Student: The target is a sulfotransferase family protein from Glycomyces, and the binder is a nanobody.

Target sequence: MRVFVLSTGRCGSVTFSTACGYLSNFSAGHESRYKLVGDERFAFPDEHIEVDNRLTWFLGRLAREYDGTEVLYVHLRRDPEAVAQSFLRRWGGPQKASIIRAYAHGMLQRGAEWPEERRIEVCRDYVETVNTNIEAFIARRPSMTIWLDQAADRFPLFLDRIGAEGDLEAAVGEFQTVHNASV

Starting design: QVQLVESGGGLVQPGGSLRLSCAASGRDFDEYFINWVRQPPGKGLEWVSGISPSGDQDVYADSVEGRFTIIRDNDKKMVYLQMTSLKTEDTAVYYCAKDRFFNRERVLRSISEGQGTQVTVSS

This is the structural model for those sequences.
């Protein structure tokens, strides 16, 4: 079985991947193939959990590779306004990796810098767009949705669904610790 | 194997700024979470910040959030800790550490090998 954890980013992906690191019958990755191009980008091991928010830009590629196989898609969600505000703070930050700036200037193709007062609109549009695309993708596929504020209660149900083994108490315990950037 | 070397510590006044560097050597640096951990005088190790392999996810201890920024440059095999609005409480030896996942407890237990870099904040 392969598991793909999909999100906008800034929805607790670090917590989720850390928790999965306690399992003994699954390997877990966090952005484990993010630098690869072509088919190798999607060549994930069997019995693997991949947490990578960038996969939301490759949903058709995941479908092509894994439809009809033993696969589970997890939609990791957080309050959309909280996510938008988190991306707004990151927009002005020094980090080179910035999916929100790539969306704002590459996808929306604005040549000039977005006025500061309009940036929150772009962040909300990004969050709505990505979540809508994930919802449409998982609607007819094996899937589970986990809201971050319910993750402590819902993560044990995820573990049962995949038949997870290992230090399950430690795995569940990760959802009692904050791991999110700029929360 | 990835080897990590800290540098950039020094003496600064309260309210000042400093940038710490963590230089990596070896292969597979871009597969690890990198963390900053500190040891205040006469105290135990304290986790400060962590960053995901791509640099897309950065996390902070409550005591430094809004003042410190962790930055990653995989092409240069570098991680930085940009510190601003420094306080006397930030005085410590600072270490960088790798992990395959984000696990603050494992990172704190594994610090043993580097010299670290001393940051002193005083008037």
């Amino acid at each position: 079985m392969r598991v793909f954890v999909l999100s906008t980013g800034r929805c607790g992906s670090v917590t989720f991947s850390t928790a999965c690191g306690y399992l003994s019958n699954f390997s877990a990755g966090h952005e484990s193939r993010y630098k690869l191009v072509g088919d190798e980008r999607f060549a994930f091991p069997d019995e693997h959990i991949e947490v990578d928010n960038r996969l939301t830009w490759f949903l058709g590629r995941l479908a092509r590779e894994y439809d009809g196989t033993e696969v589970l898609y997890v939609h990791l969600r957080r309050d959309p306004e909280a996510v938008a505000q988190s991306f707004l703070r990151r927009w002005g930050g020094p980090q080179k990796a910035s999916i929100i700036r790539a969306y704002a200037h590459g996808m929306l193709q604005r040549g000039a810098e977005w006025p500061e007062e309009r940036r929150i609109e772009v962040c909300r549009d990004y969050v709505e767009t990505v979540n809508t695309n994930i919802e449409a993708f998982i609607a007819r596929r094996p899937s589970m949705t986990i809201w971050l504020d319910q993750a402590a209660d819902r993560f044990p149900l995820f573990l049962d669904r995949i038949g997870a083994e290992g230090d399950l108490e430690a795995a569940v315990g990760e959802f009692q610790t904050v791991h999110n950037a700029s929360v | 194997q990835v080897q990590l070397v800290e540098s950039g510590g020094g003496l600064v006044q309260p309210g000042g700024s400093l940038r710490l560097s963590c230089a990596a050597s070896g292969r597979d640096f871009d597969e690890y979470f990198i963390n900053w951990v500190r040891q205040p005088p006469g105290k135990g190790l304290e986790w400060v910040s962590g960053i995901s392999p791509s640099g897309d996810q950065d996390v902070y201890a409550d005591s430094v959030e809004g003042r410190f920024t962790i930055i990653r440059d995989n092409d240069k095999k570098m991680v930085y800790l940009q510190m601003t609005s420094l306080k006397t409480e930030d005085t410590a030896v600072y270490y960088c550490a790798k992990d395959r996942f984000f696990n603050r407890e494992r990172v704190l237990r594994s610090i043993s090998e580097g010299q670290g870099t001393q940051v002193t904040v005083s008037s």

How does the nanobody sit on the target?

Tutor: All the structures and binding outcomes here are computed predictions, not laboratory measurements. Numbering is sequential along each chain, with no antibody scheme.

The nanobody's second binding loop makes a polar network. Its Ser52 and Ser54 hydrogen-bond to target Glu31, its Asp56 pairs with target Arg54, and its Asp58 with target Arg10 and Arg90. Elsewhere, binder Phe33 and Phe102 rest against target Val14, and binder Phe101 against target Gly21 and Ala28. This is our working design, the reference for each step until a variant improves on it.

Student: What is the verdict on Gly55Arg in the binder's second loop: tighter, looser or the same binding?

Tutor: Looser, by prediction. The glycine's backbone hydrogen-bonds to target Arg90, whereas the arginine variant cannot be placed reliably on the target. The loop may need glycine's small size or its freedom to turn sharply. Gly55 stays.

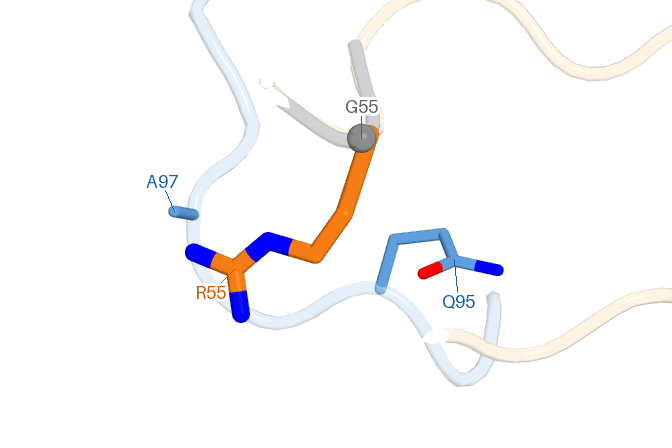
Gly55Arg near target Gln95 and Ala97, with the old side chain in gray, the new one in orange and target residues in blue. Dashes in these pictures mark polar contacts in a single prediction; the discussion ignores those that don't recur across predictions.

Student: Does Pro53His, in the same loop, tend to improve or spoil binding?

Tutor: It tends to spoil predicted binding. Pro53 makes a backbone hydrogen bond to target Tyr34, and with histidine no dependable bound arrangement emerges. Proline's ring restricts the backbone, so it plausibly holds the loop in shape for that bond.

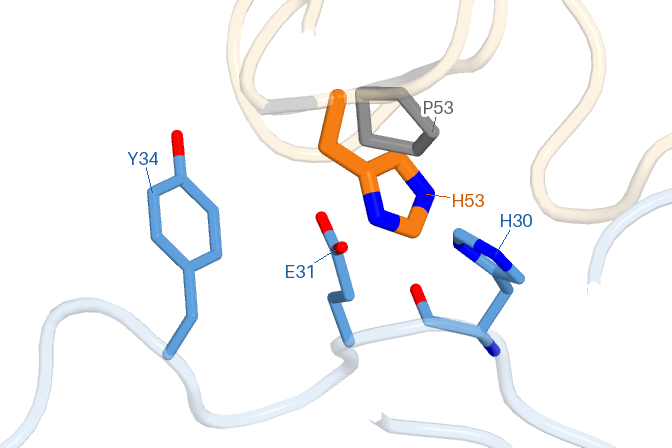
Pro53His beside target His30, Glu31 and Tyr34.

Student: Compared with the working design, has binding improved with Arg104Phe, in the third loop?

Tutor: No, computed binding is on a par. The arginine only grazes target Thr177, Val178 and His179, and phenylalanine finds no lasting contact. Other contacts shift: binder Glu31 gains a salt bridge to target Lys35, for example, while binder Val59 leaves target Ala181. The substitution is not kept.

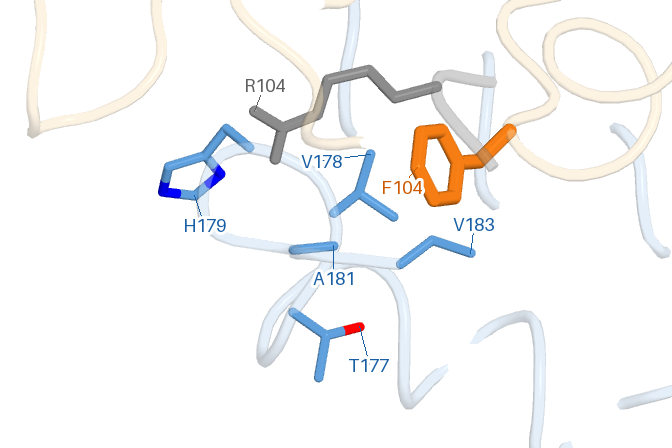
Arg104Phe with target Thr177, Val178, His179, Ala181 and Val183.

Student: And Asn103Arg next door: tighter, looser or the same?

Tutor: About the same in the prediction. Asparagine brushes target Thr18 and Tyr22, and arginine brushes only Thr18. Binder Arg104 picks up a hydrogen bond to target His179, but exchanging these polar side chains at the rim seems to matter little. Asn103 stays.

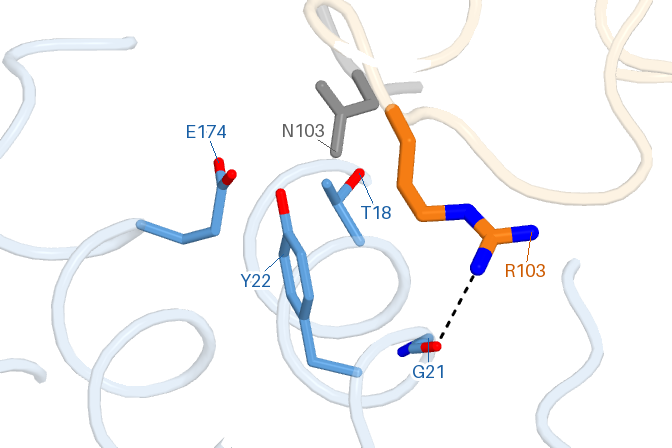
Asn103Arg near target Thr18, Gly21, Tyr22 and Glu174.

Student: Does Gly55Leu help or harm binding?

Tutor: It is predicted to harm it. In place of glycine's backbone bond to target Arg90, we get a complex too uncertain to interpret. Since neutral leucine and charged arginine both do worse, bulk or backbone geometry is a likelier cause than charge.

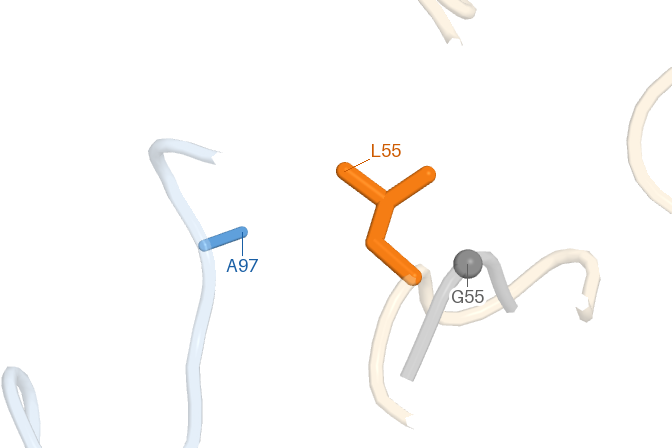
Gly55Leu with target Ala97.

Student: Does the Phe102Leu version bind better than the working design?

Tutor: Yes, predicted binding improves, and this becomes the working design. Leucine keeps this third-loop position's contact with target Val14 and its backbone hydrogen bond to target Thr18, while giving up target His179. Binder Gln57 gains a hydrogen bond to the backbone of target Arg10, and binder Phe101 reaches target Ser17, though binder Val59 leaves target Ala181. A smaller hydrophobic side chain may let its neighbors settle better.

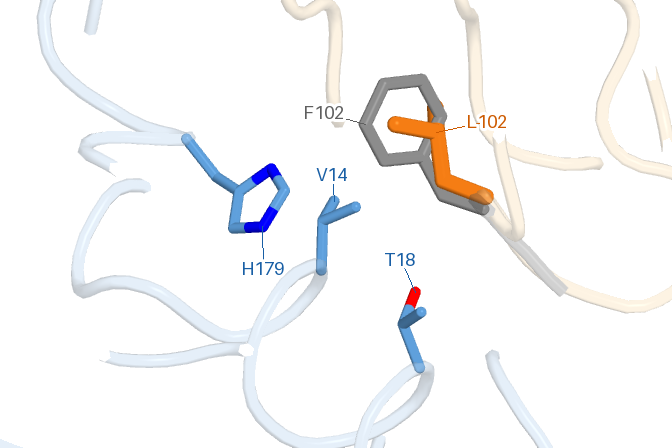
Phe102Leu with target Val14, Thr18 and His179.

Student: What is the verdict on Ser54Leu, in the second loop?

Tutor: Much looser, as modelled. Serine hydrogen-bonds to target Glu31 through both backbone and side chain, and lies against target Tyr34. The leucine variant has no trustworthy placement. Leucine adds bulk and removes the hydroxyl, either of which could upset this polar site.

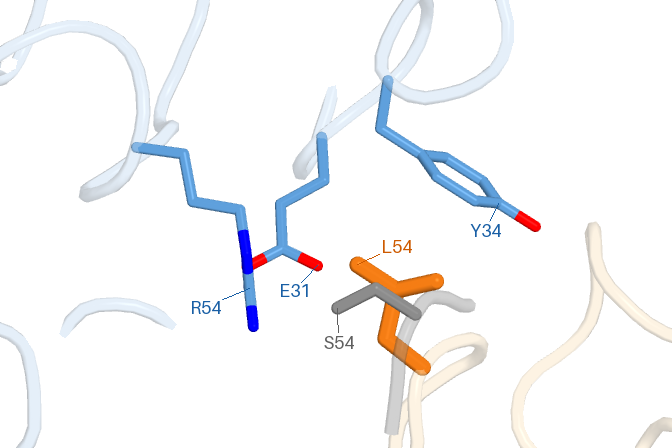
Ser54Leu among target Glu31, Tyr34 and Arg54.

Student: Does Phe101Ile, in the third loop, improve or spoil binding?

Tutor: It improves predicted binding greatly, and joins Leu102 in the working design. Phenylalanine spreads across target Ser17, Thr18, Gly21, Ala28 and Gly29, while isoleucine sits on just Ser17 and Ala28. The gains come elsewhere: binder Pro53 meets target Tyr34, binder Ile70 makes a backbone hydrogen bond to target Gln95, and binder Arg104 pairs with target Glu174. Perhaps the large ring props the surfaces apart, and a compact side chain lets them close.

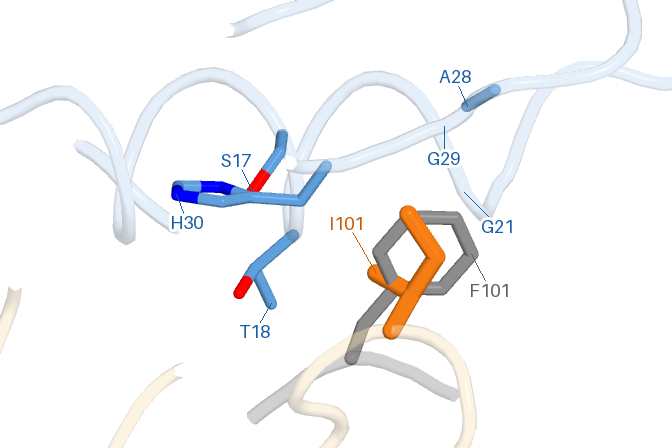
Phe101Ile with target Ser17, Thr18, Gly21, Ala28, Gly29 and His30.

Student: Against that design, has binding improved with Val59Tyr, just past the second loop?

Tutor: No, computed binding declines sharply. Both side chains touch target Val14, but with tyrosine, binder Glu31 and Asp58 lose their salt bridges to target Lys35 and Arg10, and binder Ser52 loses its hydrogen bond to target Glu31. The bigger side chain probably pushes these polar partners out of alignment.

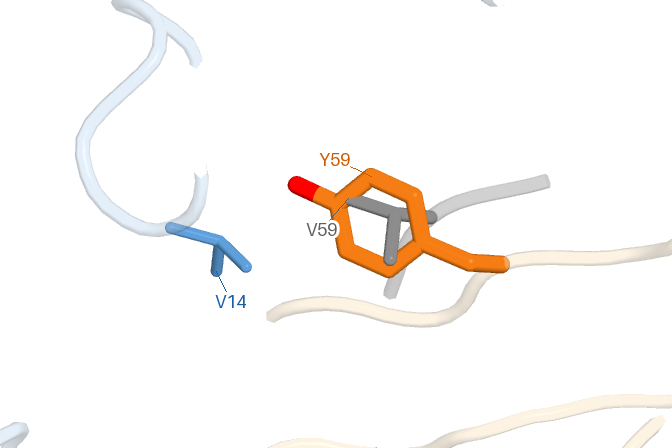
Val59Tyr beside target Val14.

Student: Tighter, looser or the same with Ser54Val?

Tutor: Far looser, by prediction. Valine lies against target Glu31 and Tyr34 but makes neither of serine's hydrogen bonds to Glu31. Further along the loop, binder Gly55 loses its backbone bond to target Arg90, and binder Asp56 and Asp58 lose their links to target Arg10. Nonpolar contact seems a poor replacement for those hydrogen bonds.

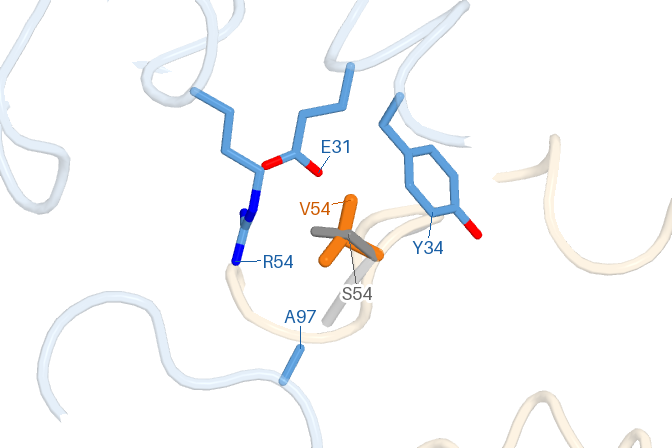
Ser54Val with target Glu31, Tyr34, Arg54 and Ala97.

Student: Does Phe33Thr, in the first loop, tend to help or hurt?

Tutor: It tends to hurt modelled binding. The phenyl ring rests on target Val14 and His30, which the short threonine scarcely reaches. Binder Gln57 and Leu102 also come off Val14, and new contacts, such as binder Trp47 with target Val178, do not compensate. The ring appears to hold a hydrophobic cluster together, and it stays.

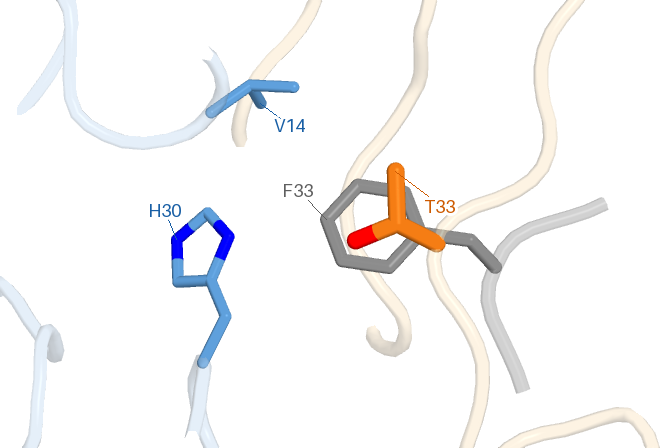
Phe33Thr with target Val14 and His30.

Student: Is Ser54Arg an improvement on the working design?

Tutor: No, predicted binding falls steeply. Serine fits against target Glu31 and Tyr34, whereas the arginine variant settles into no convincing position. One might expect arginine to pair with that glutamate, but it is probably too long for the space.

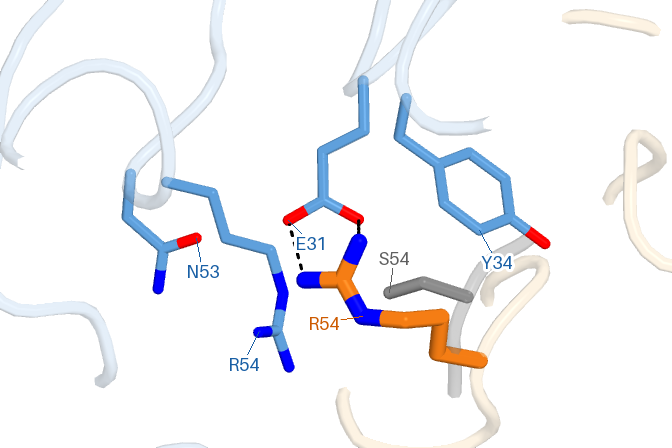
Ser54Arg near target Glu31, Tyr34, Asn53 and Arg54.

Student: What is the verdict on the opposite charge, Ser54Glu?

Tutor: Much looser in the prediction. The new glutamate forms a salt bridge with target Arg54 and touches target Tyr34 and Ala97. However, it puts a negative charge beside target Glu31, where serine offers hydrogen bonds. Binder Ser52, Pro53 and Gly55 lose their hydrogen bonds to the target too. The added salt bridge apparently cannot repay the disrupted network.

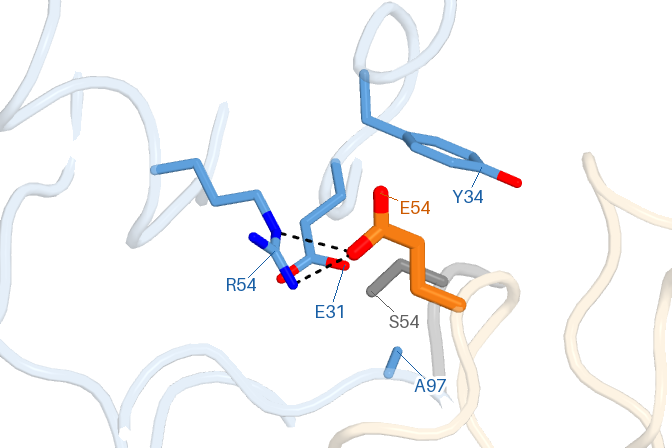
Ser54Glu among target Glu31, Tyr34, Arg54 and Ala97.

Student: Does Asn103Leu improve or spoil binding?

Tutor: It is expected to spoil it. Asparagine now only skims target Tyr22, and leucine has no stable partner, so direct contacts explain little. Elsewhere, binder Leu102 loses its backbone bond to target Thr18, the salt bridges from binder Glu31 to target Lys35 and binder Asp58 to target Arg10 break, and binder Glu105 nears the like-charged target Glu174. As arginine is tolerated in an earlier step, this position may prefer a polar residue.

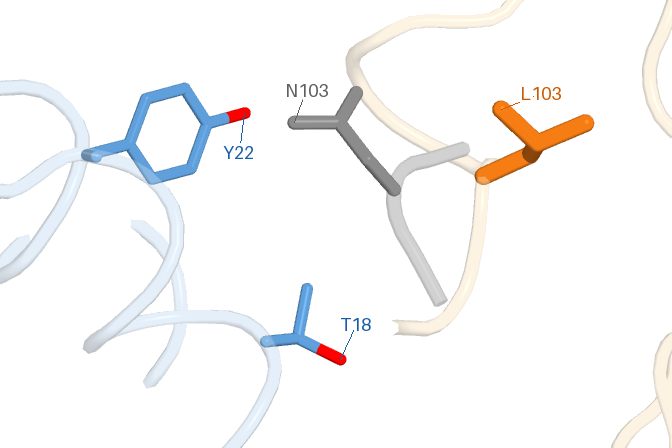
Asn103Leu with target Thr18 and Tyr22.

Student: Does the Ser54Tyr version bind better than the working design?

Tutor: No, computed binding is far weaker. Serine's bonds to target Glu31 give way to a complex with no reliable geometry. Tyrosine has a hydroxyl too, but carries it beyond a large ring, so the site likely needs that group close to the backbone.

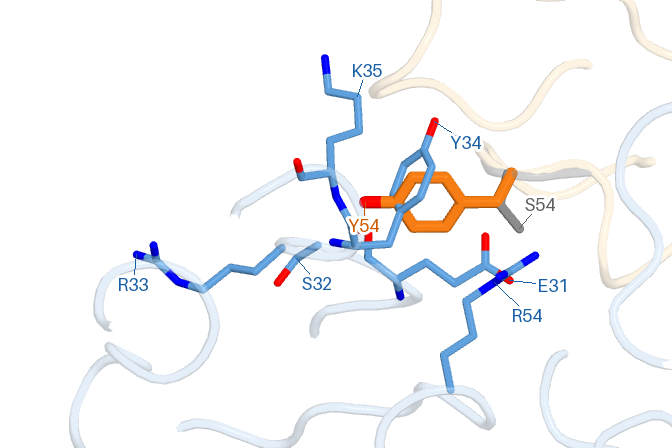
Ser54Tyr laid onto the earlier design's pose, with target Glu31, Ser32, Arg33, Tyr34, Lys35 and Arg54.

Student: And Gln57Glu, in the second loop: tighter, looser or the same?

Tutor: Tighter, as predicted, and it enters the working design. Like glutamine, glutamate hydrogen-bonds to the backbone of target Arg10 and lies against target Val14. It also adds a salt bridge to Arg10. The benefit probably comes from adding a complementary charge with almost no change of shape.

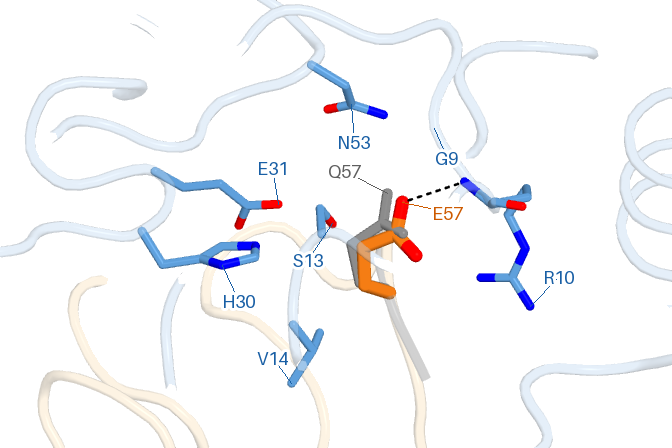
Gln57Glu with target Gly9, Arg10, Ser13, Val14, His30, Glu31 and Asn53.

Student: Does Asp28Ser, in the first loop, improve or spoil binding?

Tutor: It seems to do neither in the prediction. Aspartate has only a glancing contact with target Lys35, and serine has no consistent one, which suggests a peripheral position. Asp28 stays.

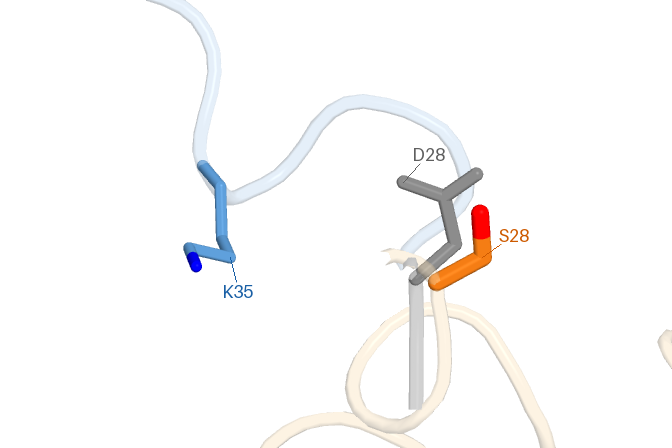
Asp28Ser near target Lys35.

Student: Which design comes out best overall?

Tutor: The one carrying Gln57Glu/Phe101Ile/Phe102Leu. It is predicted to bind far better than the starting design, and its interface is modelled with confidence.

Its sequence: QVQLVESGGGLVQPGGSLRLSCAASGRDFDEYFINWVRQPPGKGLEWVSGISPSGDEDVYADSVEGRFTIIRDNDKKMVYLQMTSLKTEDTAVYYCAKDRILNRERVLRSISEGQGTQVTVSS

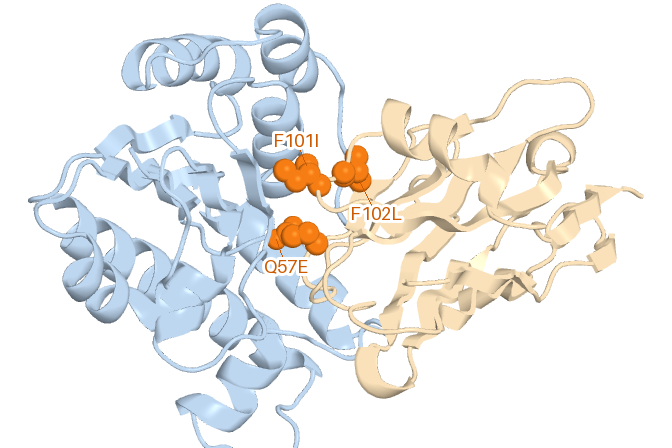
The whole final complex, with the target in pale blue, the binder in pale orange and the Gln57Glu/Phe101Ile/Phe102Leu side chains as orange spheres.

Student: So what does this target want from a binder?

Tutor: The predictions favor a compact second loop, with binder Pro53, Ser54 and Gly55 hydrogen-bonding to target Tyr34, Glu31 and Arg90, respectively. Ser54 looks especially demanding, since hydrophobic, aromatic and charged replacements all fare far worse. Just beyond it, they favor acidic side chains facing the target's arginines: binder Asp56 with Arg54, Glu57 with Arg10, and Asp58 with Arg10 and Arg90. Of those, only Glu57 is tested by a substitution.

At the hydrophobic positions, the favored size depends on the site. Around target Val14, the binder does better with a full ring at Phe33, a small Val59 and a medium-sized Leu102. Against target Ser17 and Ala28, it does much better with Ile101 than with phenylalanine. Binder position 103 seems best left polar, while position 28 shows little preference between aspartate and serine.

The changes to avoid, by these predictions, are enlarging binder positions 53 to 55 or 59, shrinking position 33, and gaining a local contact at the expense of the hydrogen bonds around target Glu31.